Biochemist: The target is a nucleotidyltransferase family protein from uncultured Duncaniella sp., possibly just one domain of it: MKLIERHIQAILELCRKYKVKALYVFGSILTTRFNADSDVDFAVSFDKSRLTLDAYAENFFSFQFELEAIFKRRVDLVCYDAISNPVFRKEIDETKYQLYG

The starting antibody Fv, numbered sequentially along each chain, is: VH: DVQLQESGPSLVKPSQTLSLTCSVTGDSIRADHFSWIRKFPGNRLEYMGFVNYRDYIKYNPSLKSRISITRDTSKNQYYLDLNSVTTEDTATYYCANTTDDYWGQGTLVTVSA VL: DIVLTQSPATLSVTPGNSVSLSCRASQSVGSWLHWYQQKSHESPRLLIKYASTRESGIPSRFSGSGSGTDFTLSINSVETEDFGMYFCQQRYSWPYTFGGGTKLEIK

In silico complex, binder last:
Amino acid sequence: MKLIERHIQAILELCRKYKVKALYVFGSILTTRFNADSDVDFAVSFDKSRLTLDAYAENFFSFQFELEAIFKRRVDLVCYDAISNPVFRKEIDETKYQLYG
Amino acid sequence: DVQLQESGPSLVKPSQTLSLTCSVTGDSIRADHFSWIRKFPGNRLEYMGFVNYRDYIKYNPSLKSRISITRDTSKNQYYLDLNSVTTEDTATYYCANTTDDYWGQGTLVTVSA
Amino acid sequence: DIVLTQSPATLSVTPGNSVSLSCRASQSVGSWLHWYQQKSHESPRLLIKYASTRESGIPSRFSGSGSGTDFTLSINSVETEDFGMYFCQQRYSWPYTFGGGTKLEIK
């Protein structure tokens, strides 16, 4: 979480820029196992009422790209509303921490 | 540490294709945002385009019909192709990993008849 | 495209004095404004990221401020090694763009 706290203002600005509805962090960054080689795991919801389909896809990839530039490491980004695996959905819901929205 | 080095011709004739290679050494695999940037005479800088490790690509709209950025991950090399060059394409060309702020030394390419 | 206007184009200074360099954006870029230094025959070097965050290894005499459209790079007590070109860059909106630069030279 210290890595998130260091960059929180840039993350919040990025969420506003890309019209993010909600942003969550999950995975190892919430644990003591997080290290310099760890990916940062985010789940994002966009406000679909404010985006065309093409703009939605562009925002997803651009948002992921800019998060990686902030953290200088791989960011695994999932679309929260599109998670179809119920086991995976449950695991995220039990462990996630909300950063925006 | 990451090292980037541009290579290719220093002189290209108008209407030809400018082709450059960026060779990457060191630990450059994580979250790679690979870019081509050029500096014209008179110190104007232009961000030409980028590709990342997920093959997400953007090209500057001013170059979109002429530019191609590709990569060969087995060789750790990135390529710039700029078609139909004119003398206005004379510049120093840099490859960069701007996520970690690593830049090549740059290579001057002159477009002249 | 977002246009970045840097002023002055050339700034002459005696070492030991302090200077401020201006970058103005044609529209808001939030805090997504970075500063680079380029000395003769060298590649650009990142000095300040996100308007005010100094890059690792950059001397504390360099500082950045501003947000939105008006940004300043300050160099407190200029040293002889600081002479060269300074560029601002916005990474808010594609295509990313650079300012026209400020040349810092010895008076």
């Amino acid at each position: 979480m210290k890595l998130i706290e260091r960059h929180i203002q840039a993350i919040l600005e990025l969420c506003r820029k890309y019209k993010v509805k909600a942003l969550y962090v999950f995975g190892s960054i919430l644990t003591t196992r997080f290290n310099a080689d760890s990916d940062v795991d985010f789940a994002v919801s966009f406000d679909k009422s404010r985006l065309t389909l093409d703009a939605y896809a562009e925002n997803f990839f651009s948002f992921q790209f800019e998060l990686e530039a902030i953290f200088k490491r791989r960011v695994d980004l999932v679309c929260y509303d599109a998670i179809s695996n119920p086991v995976f959905r449950k695991e995220i819901d039990e462990t996630k921490y909300q950063l925006y929205g | 540490d990451v090292q980037l080095q541009e290579s290719g011709p220093s002189l290209v004739k108008p209407s030809q294709t400018l082709s450059l290679t960026c060779s990457v050494t060191g630990d450059s695999i994580r979250a790679d945002h690979f870019s081509w940037i050029r500096k014209f005479p008179g110190n104007r800088l232009e961000y030409m385009g980028f590709v990342n490790y997920r093959d997400y690509i953007k090209y500057n709209p001013s170059l979109k019909s002429r530019i191609s950025i590709t990569r060969d991950t087995s060789k750790n090399q990135y390529y710039l192709d700029l078609n139909s060059v004119t003398t206005e394409d004379t510049a120093t060309y840099y490859c960069a990993n701007t996520t970690d702020d690593y830049w090549g030394q740059g290579t001057l390419v002159t477009v002249s008849a | 495209d977002i246009v970045l206007t840097q002023s002055p184009a050339t700034l002459s200074v005696t070492p030991g004095n302090s200077v401020s360099l201006s970058c103005r954006a044609s529209q808001s870029v939030g805090s997504w404004l970075h500063w680079y230094q380029q000395k003769s025959h060298e590649s650009p070097r990142l000095l300040i990221k996100y308007a005010s965050t100094r890059e690792s290894g950059i001397p504390s005499r360099f500082s950045g401020s501003g947000s939105g459209t008006d940004f300043t790079l300050s160099i407190n007590s200029v040293e002889t090694e600081d002479f060269g070109m300074y560029f601002c860059q916005q990474r808010y909106s594609w295509p990313y763009t650079f300012g026209g630069g400020t040349k810092l030279e010895i008076k």

Structural biologist: Every structure and binding outcome here is computed, and none is measured.

Biochemist: Is light-chain Y92Q good or bad for binding?

Structural biologist: Bad, by prediction. Tyr92 in CDR-L3 lies against the target's Lys17 and hydrogen-bonds to it through its own backbone. Glutamine keeps that backbone, yet the design has no reliable docking, so the ring's surface probably matters.

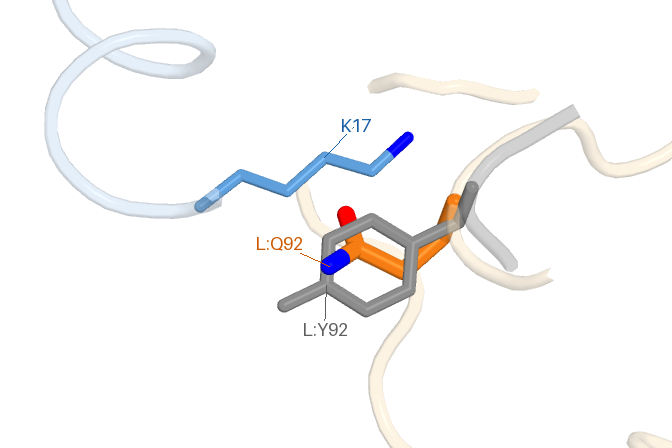
Light-chain Y92Q beside target Lys17, with the old side chain gray, the new one orange and the target's residues blue. Only one of the repeated predictions is pictured each time, with dashes for its possible hydrogen bonds; the discussion ignores those that don't recur across predictions.

Biochemist: I need a binder at least as good as the current lead, the starting design. Does heavy-chain Y56L clear that bar?

Structural biologist: No, it's predicted to fall short. Tyr56 in CDR-H2 hydrogen-bonds to target Glu58 and Ser62 and rests against Phe61 and Phe65. Leucine offers neither hydroxyl nor ring, which may be why the complex becomes uncertain.

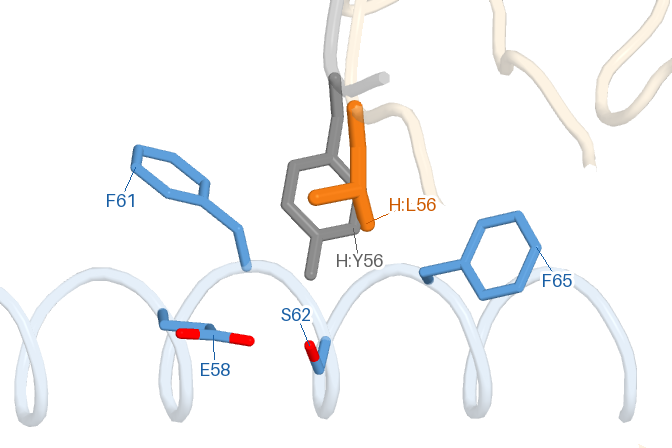
Heavy-chain Y56L with target Glu58, Phe61, Ser62 and Phe65.

Biochemist: Is heavy-chain K58H worse at binding than the current lead?

Structural biologist: Yes, it's modelled as worse. Lys58 in CDR-H2 forms a salt bridge with the target's Glu58. Histidine is shorter and mostly neutral, so presumably a poorer partner, though the new arrangement is too uncertain to inspect.

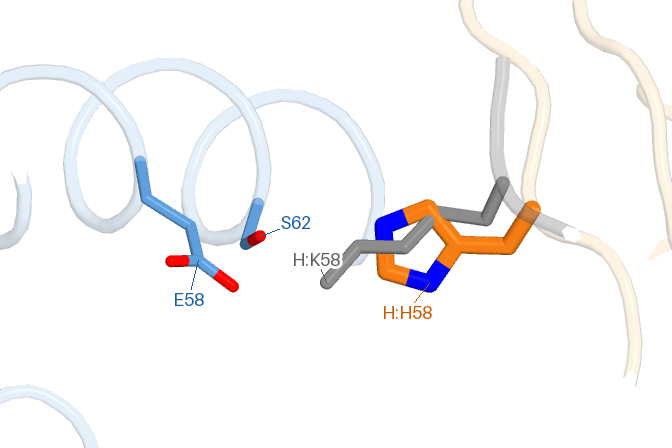
Heavy-chain K58H with target Glu58 and Ser62.

Biochemist: What about heavy-chain Y56F with K58R, good or bad?

Structural biologist: Predicted to be bad, with no dependable placement. The ring and positive charge survive, but phenylalanine lacks the hydroxyl for target Glu58 and Ser62, and arginine reshapes the charged tip. Either swap could be responsible.

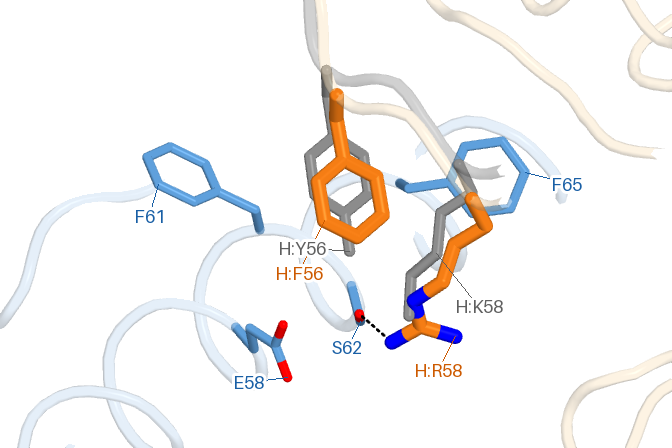
Heavy-chain Y56F and K58R with target Glu58, Phe61, Ser62 and Phe65.

Biochemist: Does heavy-chain Y53S with Y56W at least match the current lead?

Structural biologist: No, the prediction falls short, and the docking is unresolved. Tyr53 in CDR-H2 hydrogen-bonds to target Glu68 and leans on it and Arg74, a reach serine probably lacks. Tryptophan at 56 adds bulk and drops the hydroxyl. I can't separate their effects.

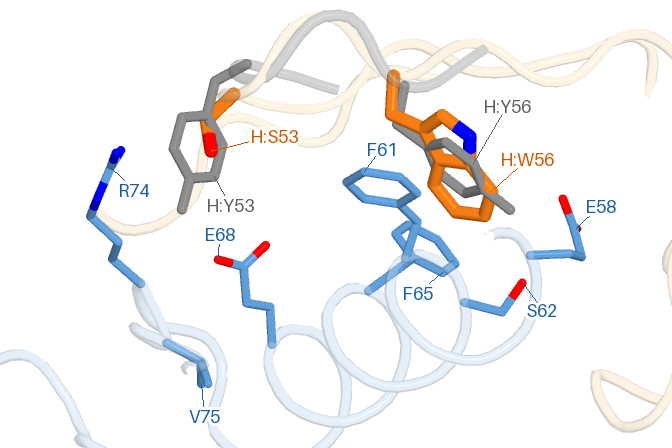
Heavy-chain Y53S and Y56W with target Glu58, Phe61, Ser62, Phe65, Glu68, Arg74 and Val75.

Biochemist: Does heavy-chain R30W bind worse than the current lead?

Structural biologist: Yes, worse in the model. Arg30 in CDR-H1 hydrogen-bonds to the backbone of target Ala36. A rigid indole may suit that polar loop poorly, but there's no trustworthy complex to confirm it.

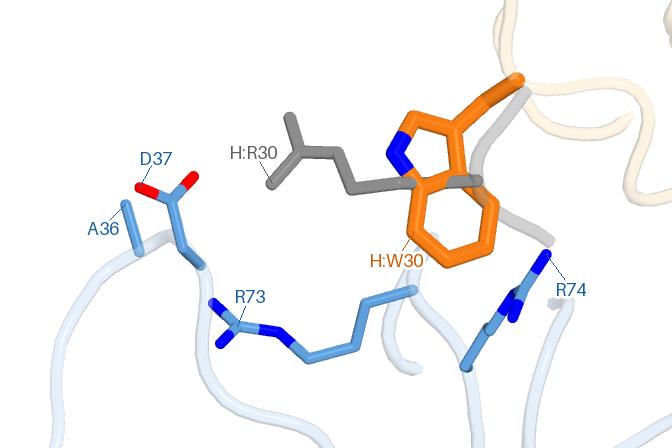
Heavy-chain R30W, laid onto the earlier design's pose, with target Ala36, Asp37, Arg73 and Arg74.

Biochemist: Is heavy-chain F50M with light-chain Y92L good or bad?

Structural biologist: Bad, as computed, and the binding mode is unclear. Heavy-chain Phe50 in CDR-H2 contacts target Phe65, while light-chain Tyr92 covers target Lys17. Both flat rings become aliphatic side chains, and either loss might loosen the fit.

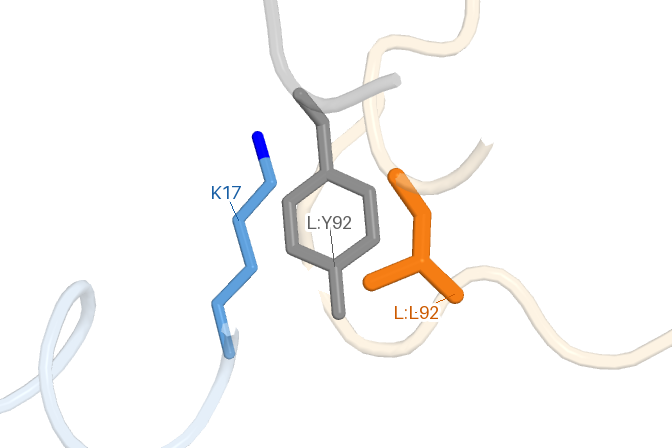
Light-chain Y92L beside target Lys17.

Biochemist: Does heavy-chain H33Y clear the bar set by the current lead?

Structural biologist: Yes, it's predicted to match it. Like histidine, Tyr33 in CDR-H1 sits against target Phe65, and it adds packing and a hydrogen bond with Glu68. Heavy-chain Arg30 also picks up target Asp37. These additions bring no clear gain, so the lead keeps His33.

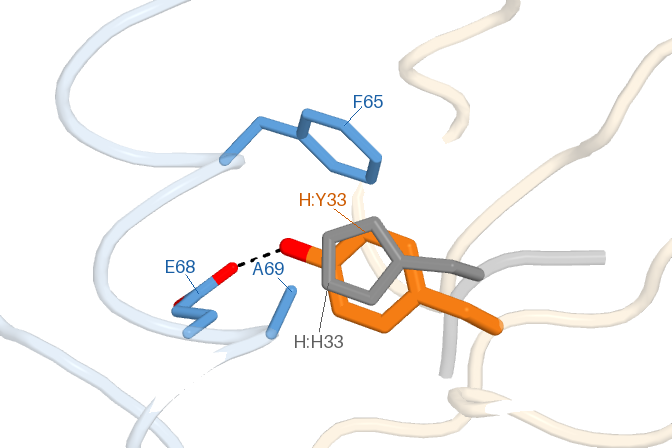
Heavy-chain H33Y with target Phe65, Glu68 and Ala69.

Biochemist: Is light-chain S93D with Y96H worse than the current lead?

Structural biologist: Yes, it's expected to be worse, and it doesn't dock convincingly. In CDR-L3, Ser93 only grazes target Lys17, while Tyr96 presses on Phe65. Histidine may cover Phe65 less well, or aspartate may be unwelcome near target Glu66.

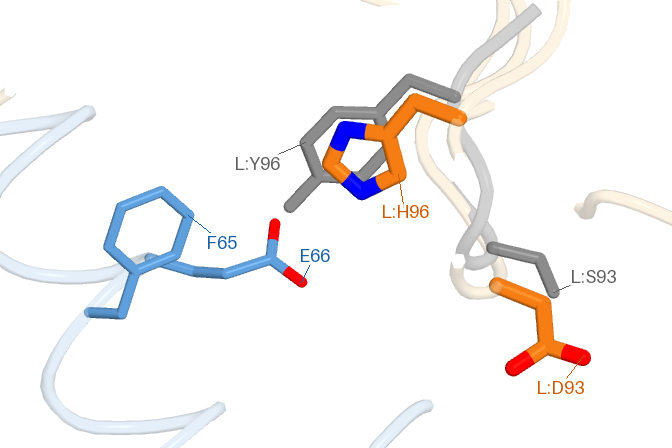
Light-chain S93D and Y96H with target Phe65 and Glu66.

Biochemist: Good or bad for binding: light-chain Y92W?

Structural biologist: Good, with a large predicted gain, and it becomes the current lead. Trp92 keeps tyrosine's packing and backbone hydrogen bond with target Lys17 and extends onto Glu13. Given the glutamine result, a broad aromatic face seems to suit these long side chains.

Elsewhere, light-chain Trp32 reaches target Ala10, heavy-chain Asn52 meets target Phe65, and heavy-chain Asp101 pairs with target Lys72. The salt bridges from heavy-chain Arg54 to target Asp76 and heavy-chain Lys58 to target Glu58 disappear, so neither looks indispensable.

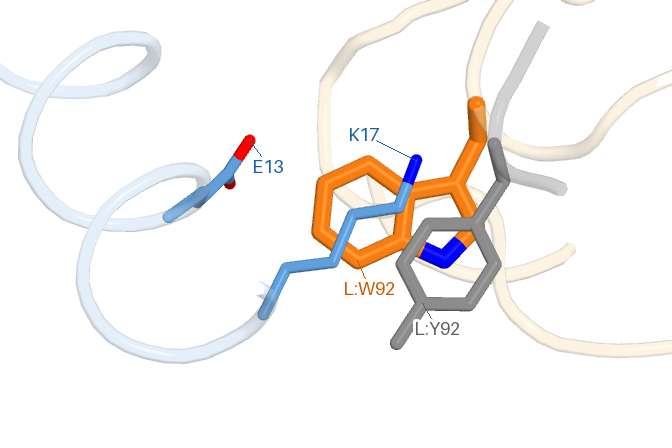
Light-chain Y92W with target Glu13 and Lys17.

Biochemist: Is light-chain W32L with Y50M at least as good as this lead?

Structural biologist: No, it's predicted to fall far short, with no credible docking. Trp32 in CDR-L1 contacts target Ala10, Glu13, Leu14, Glu66 and Ile70, hydrogen-bonding to Glu13. Tyr50 in CDR-L2 also covers Ala10 and Ile70. Removing both rings probably leaves this largely hydrophobic patch poorly filled, though I can't apportion the loss.

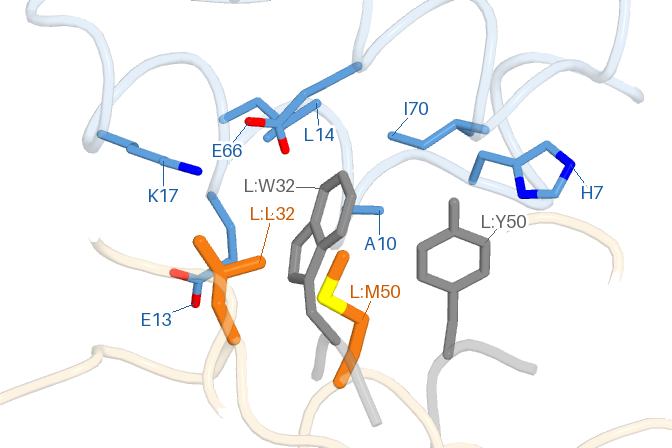
Light-chain W32L and Y50M with target His7, Ala10, Glu13, Leu14, Lys17, Glu66 and Ile70.

Biochemist: Is heavy-chain I29Q worse than the current lead?

Structural biologist: No, the predictions are comparable. Either side chain at this CDR-H1 position just brushes target Lys72, which may explain the tolerance. Heavy-chain Tyr53 loses its contact with target Arg74 at no evident cost. Ile29 stays.

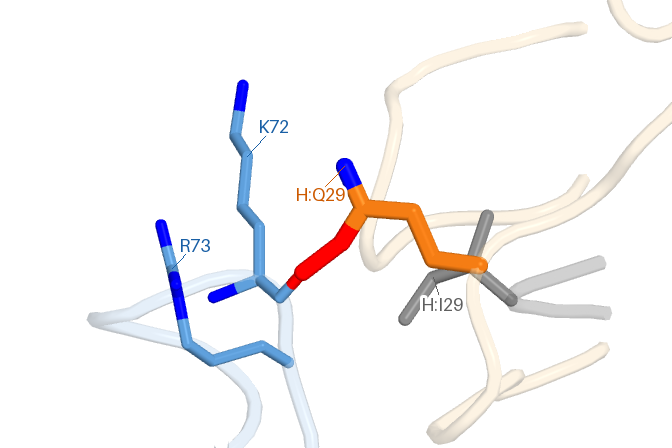
Heavy-chain I29Q with target Lys72 and Arg73.

Biochemist: Is heavy-chain D32I with light-chain S93N good or bad?

Structural biologist: Good, by prediction, and both carry forward. Heavy-chain Asp32 in CDR-H1 has no consistent target contact, whereas isoleucine nestles against target Glu68 and Arg73. Light-chain Asn93, like serine, hardly reaches target Lys17. Heavy-chain Ile29 also meets target Asp37, and heavy-chain Lys58 regains its salt bridge. Replacing a charge near target Glu68 with nonpolar packing is a plausible explanation, but neither swap appears alone.

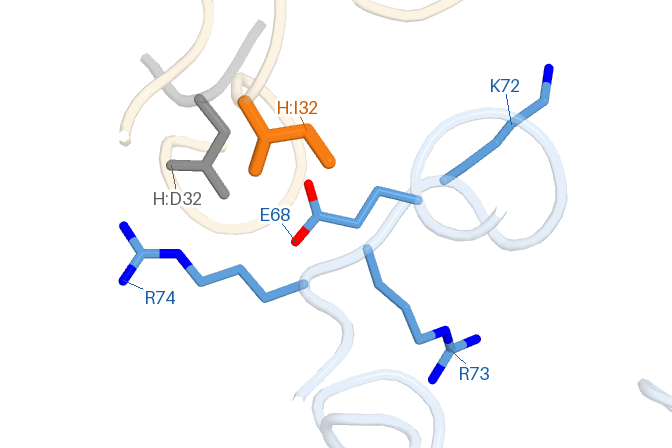
Heavy-chain D32I with target Glu68, Lys72, Arg73 and Arg74.

Biochemist: Does light-chain W32F clear the bar of the current lead?

Structural biologist: Yes, it's predicted to surpass it and takes over as lead. Phe32 lies on target Ala10, Glu13 and Leu14, giving up tryptophan's hydrogen bond to Glu13 and its contacts with Glu66 and Ile70. Heavy-chain Thr98 gains target Lys72. The contacts don't readily explain the improvement; perhaps the smaller ring seats more easily.

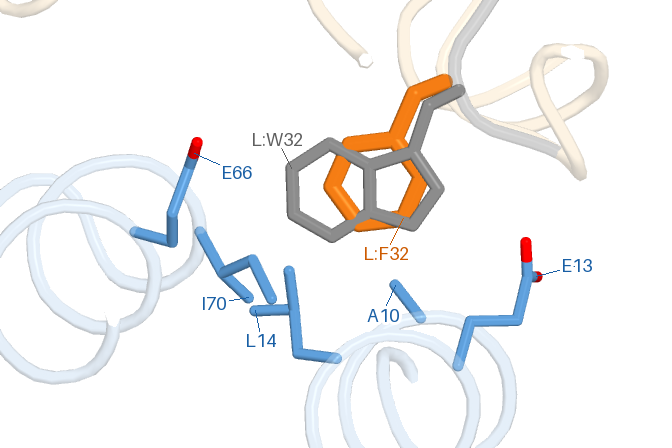
Light-chain W32F with target Ala10, Glu13, Leu14, Glu66 and Ile70.

Biochemist: Is heavy-chain T98N worse than the current lead?

Structural biologist: No, they're modelled as comparable. Asn98 in CDR-H3 keeps threonine's packing on target Lys72 and adds a backbone hydrogen bond, while heavy-chain Asp101 stops packing against that lysine. The changes may cancel, and Thr98 stays.

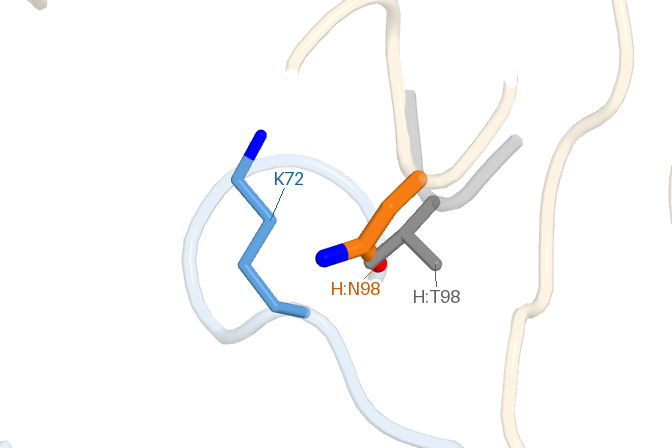
Heavy-chain T98N beside target Lys72.

Biochemist: Which design is best overall?

Structural biologist: The one combining heavy-chain D32I with light-chain W32F, Y92W and S93N. It has a confidently modelled interface and is predicted to bind far better than the start: VH: DVQLQESGPSLVKPSQTLSLTCSVTGDSIRAIHFSWIRKFPGNRLEYMGFVNYRDYIKYNPSLKSRISITRDTSKNQYYLDLNSVTTEDTATYYCANTTDDYWGQGTLVTVSA VL: DIVLTQSPATLSVTPGNSVSLSCRASQSVGSFLHWYQQKSHESPRLLIKYASTRESGIPSRFSGSGSGTDFTLSINSVETEDFGMYFCQQRWNWPYTFGGGTKLEIK

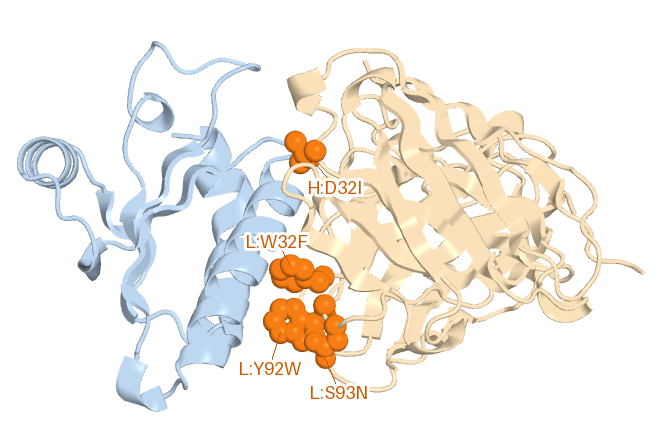
The whole final complex, with the target pale blue, the binder pale orange and side chains that differ from the start as orange spheres.

Biochemist: So what does this target want from a binder?

Structural biologist: The predictions favor aromatic cover on its helices. On the light chain, that means tryptophan at 92 over target Glu13 and Lys17, phenylalanine at 32 over Ala10 and Leu14, and probably tyrosine at 50 over Ala10 and Ile70.

On the heavy chain, His33, Phe50, Asn52 and Tyr56 surround target Phe65, with Tyr56 also hydrogen-bonding to Glu58 and Ser62. Heavy-chain Lys58 complements target Glu58, Tyr53 and Arg54 engage target Glu68, Thr99 and Asp101 hold target Lys72, and nonpolar Ile32 appears to suit target Arg73.

The predictions argue against trading these rings for non-aromatic side chains, although much of that evidence comes from paired swaps. They also disfavor replacing heavy-chain Tyr56, or putting tryptophan at heavy-chain 30 or histidine at 58. An extra hydrogen bond alone doesn't assure better predicted binding.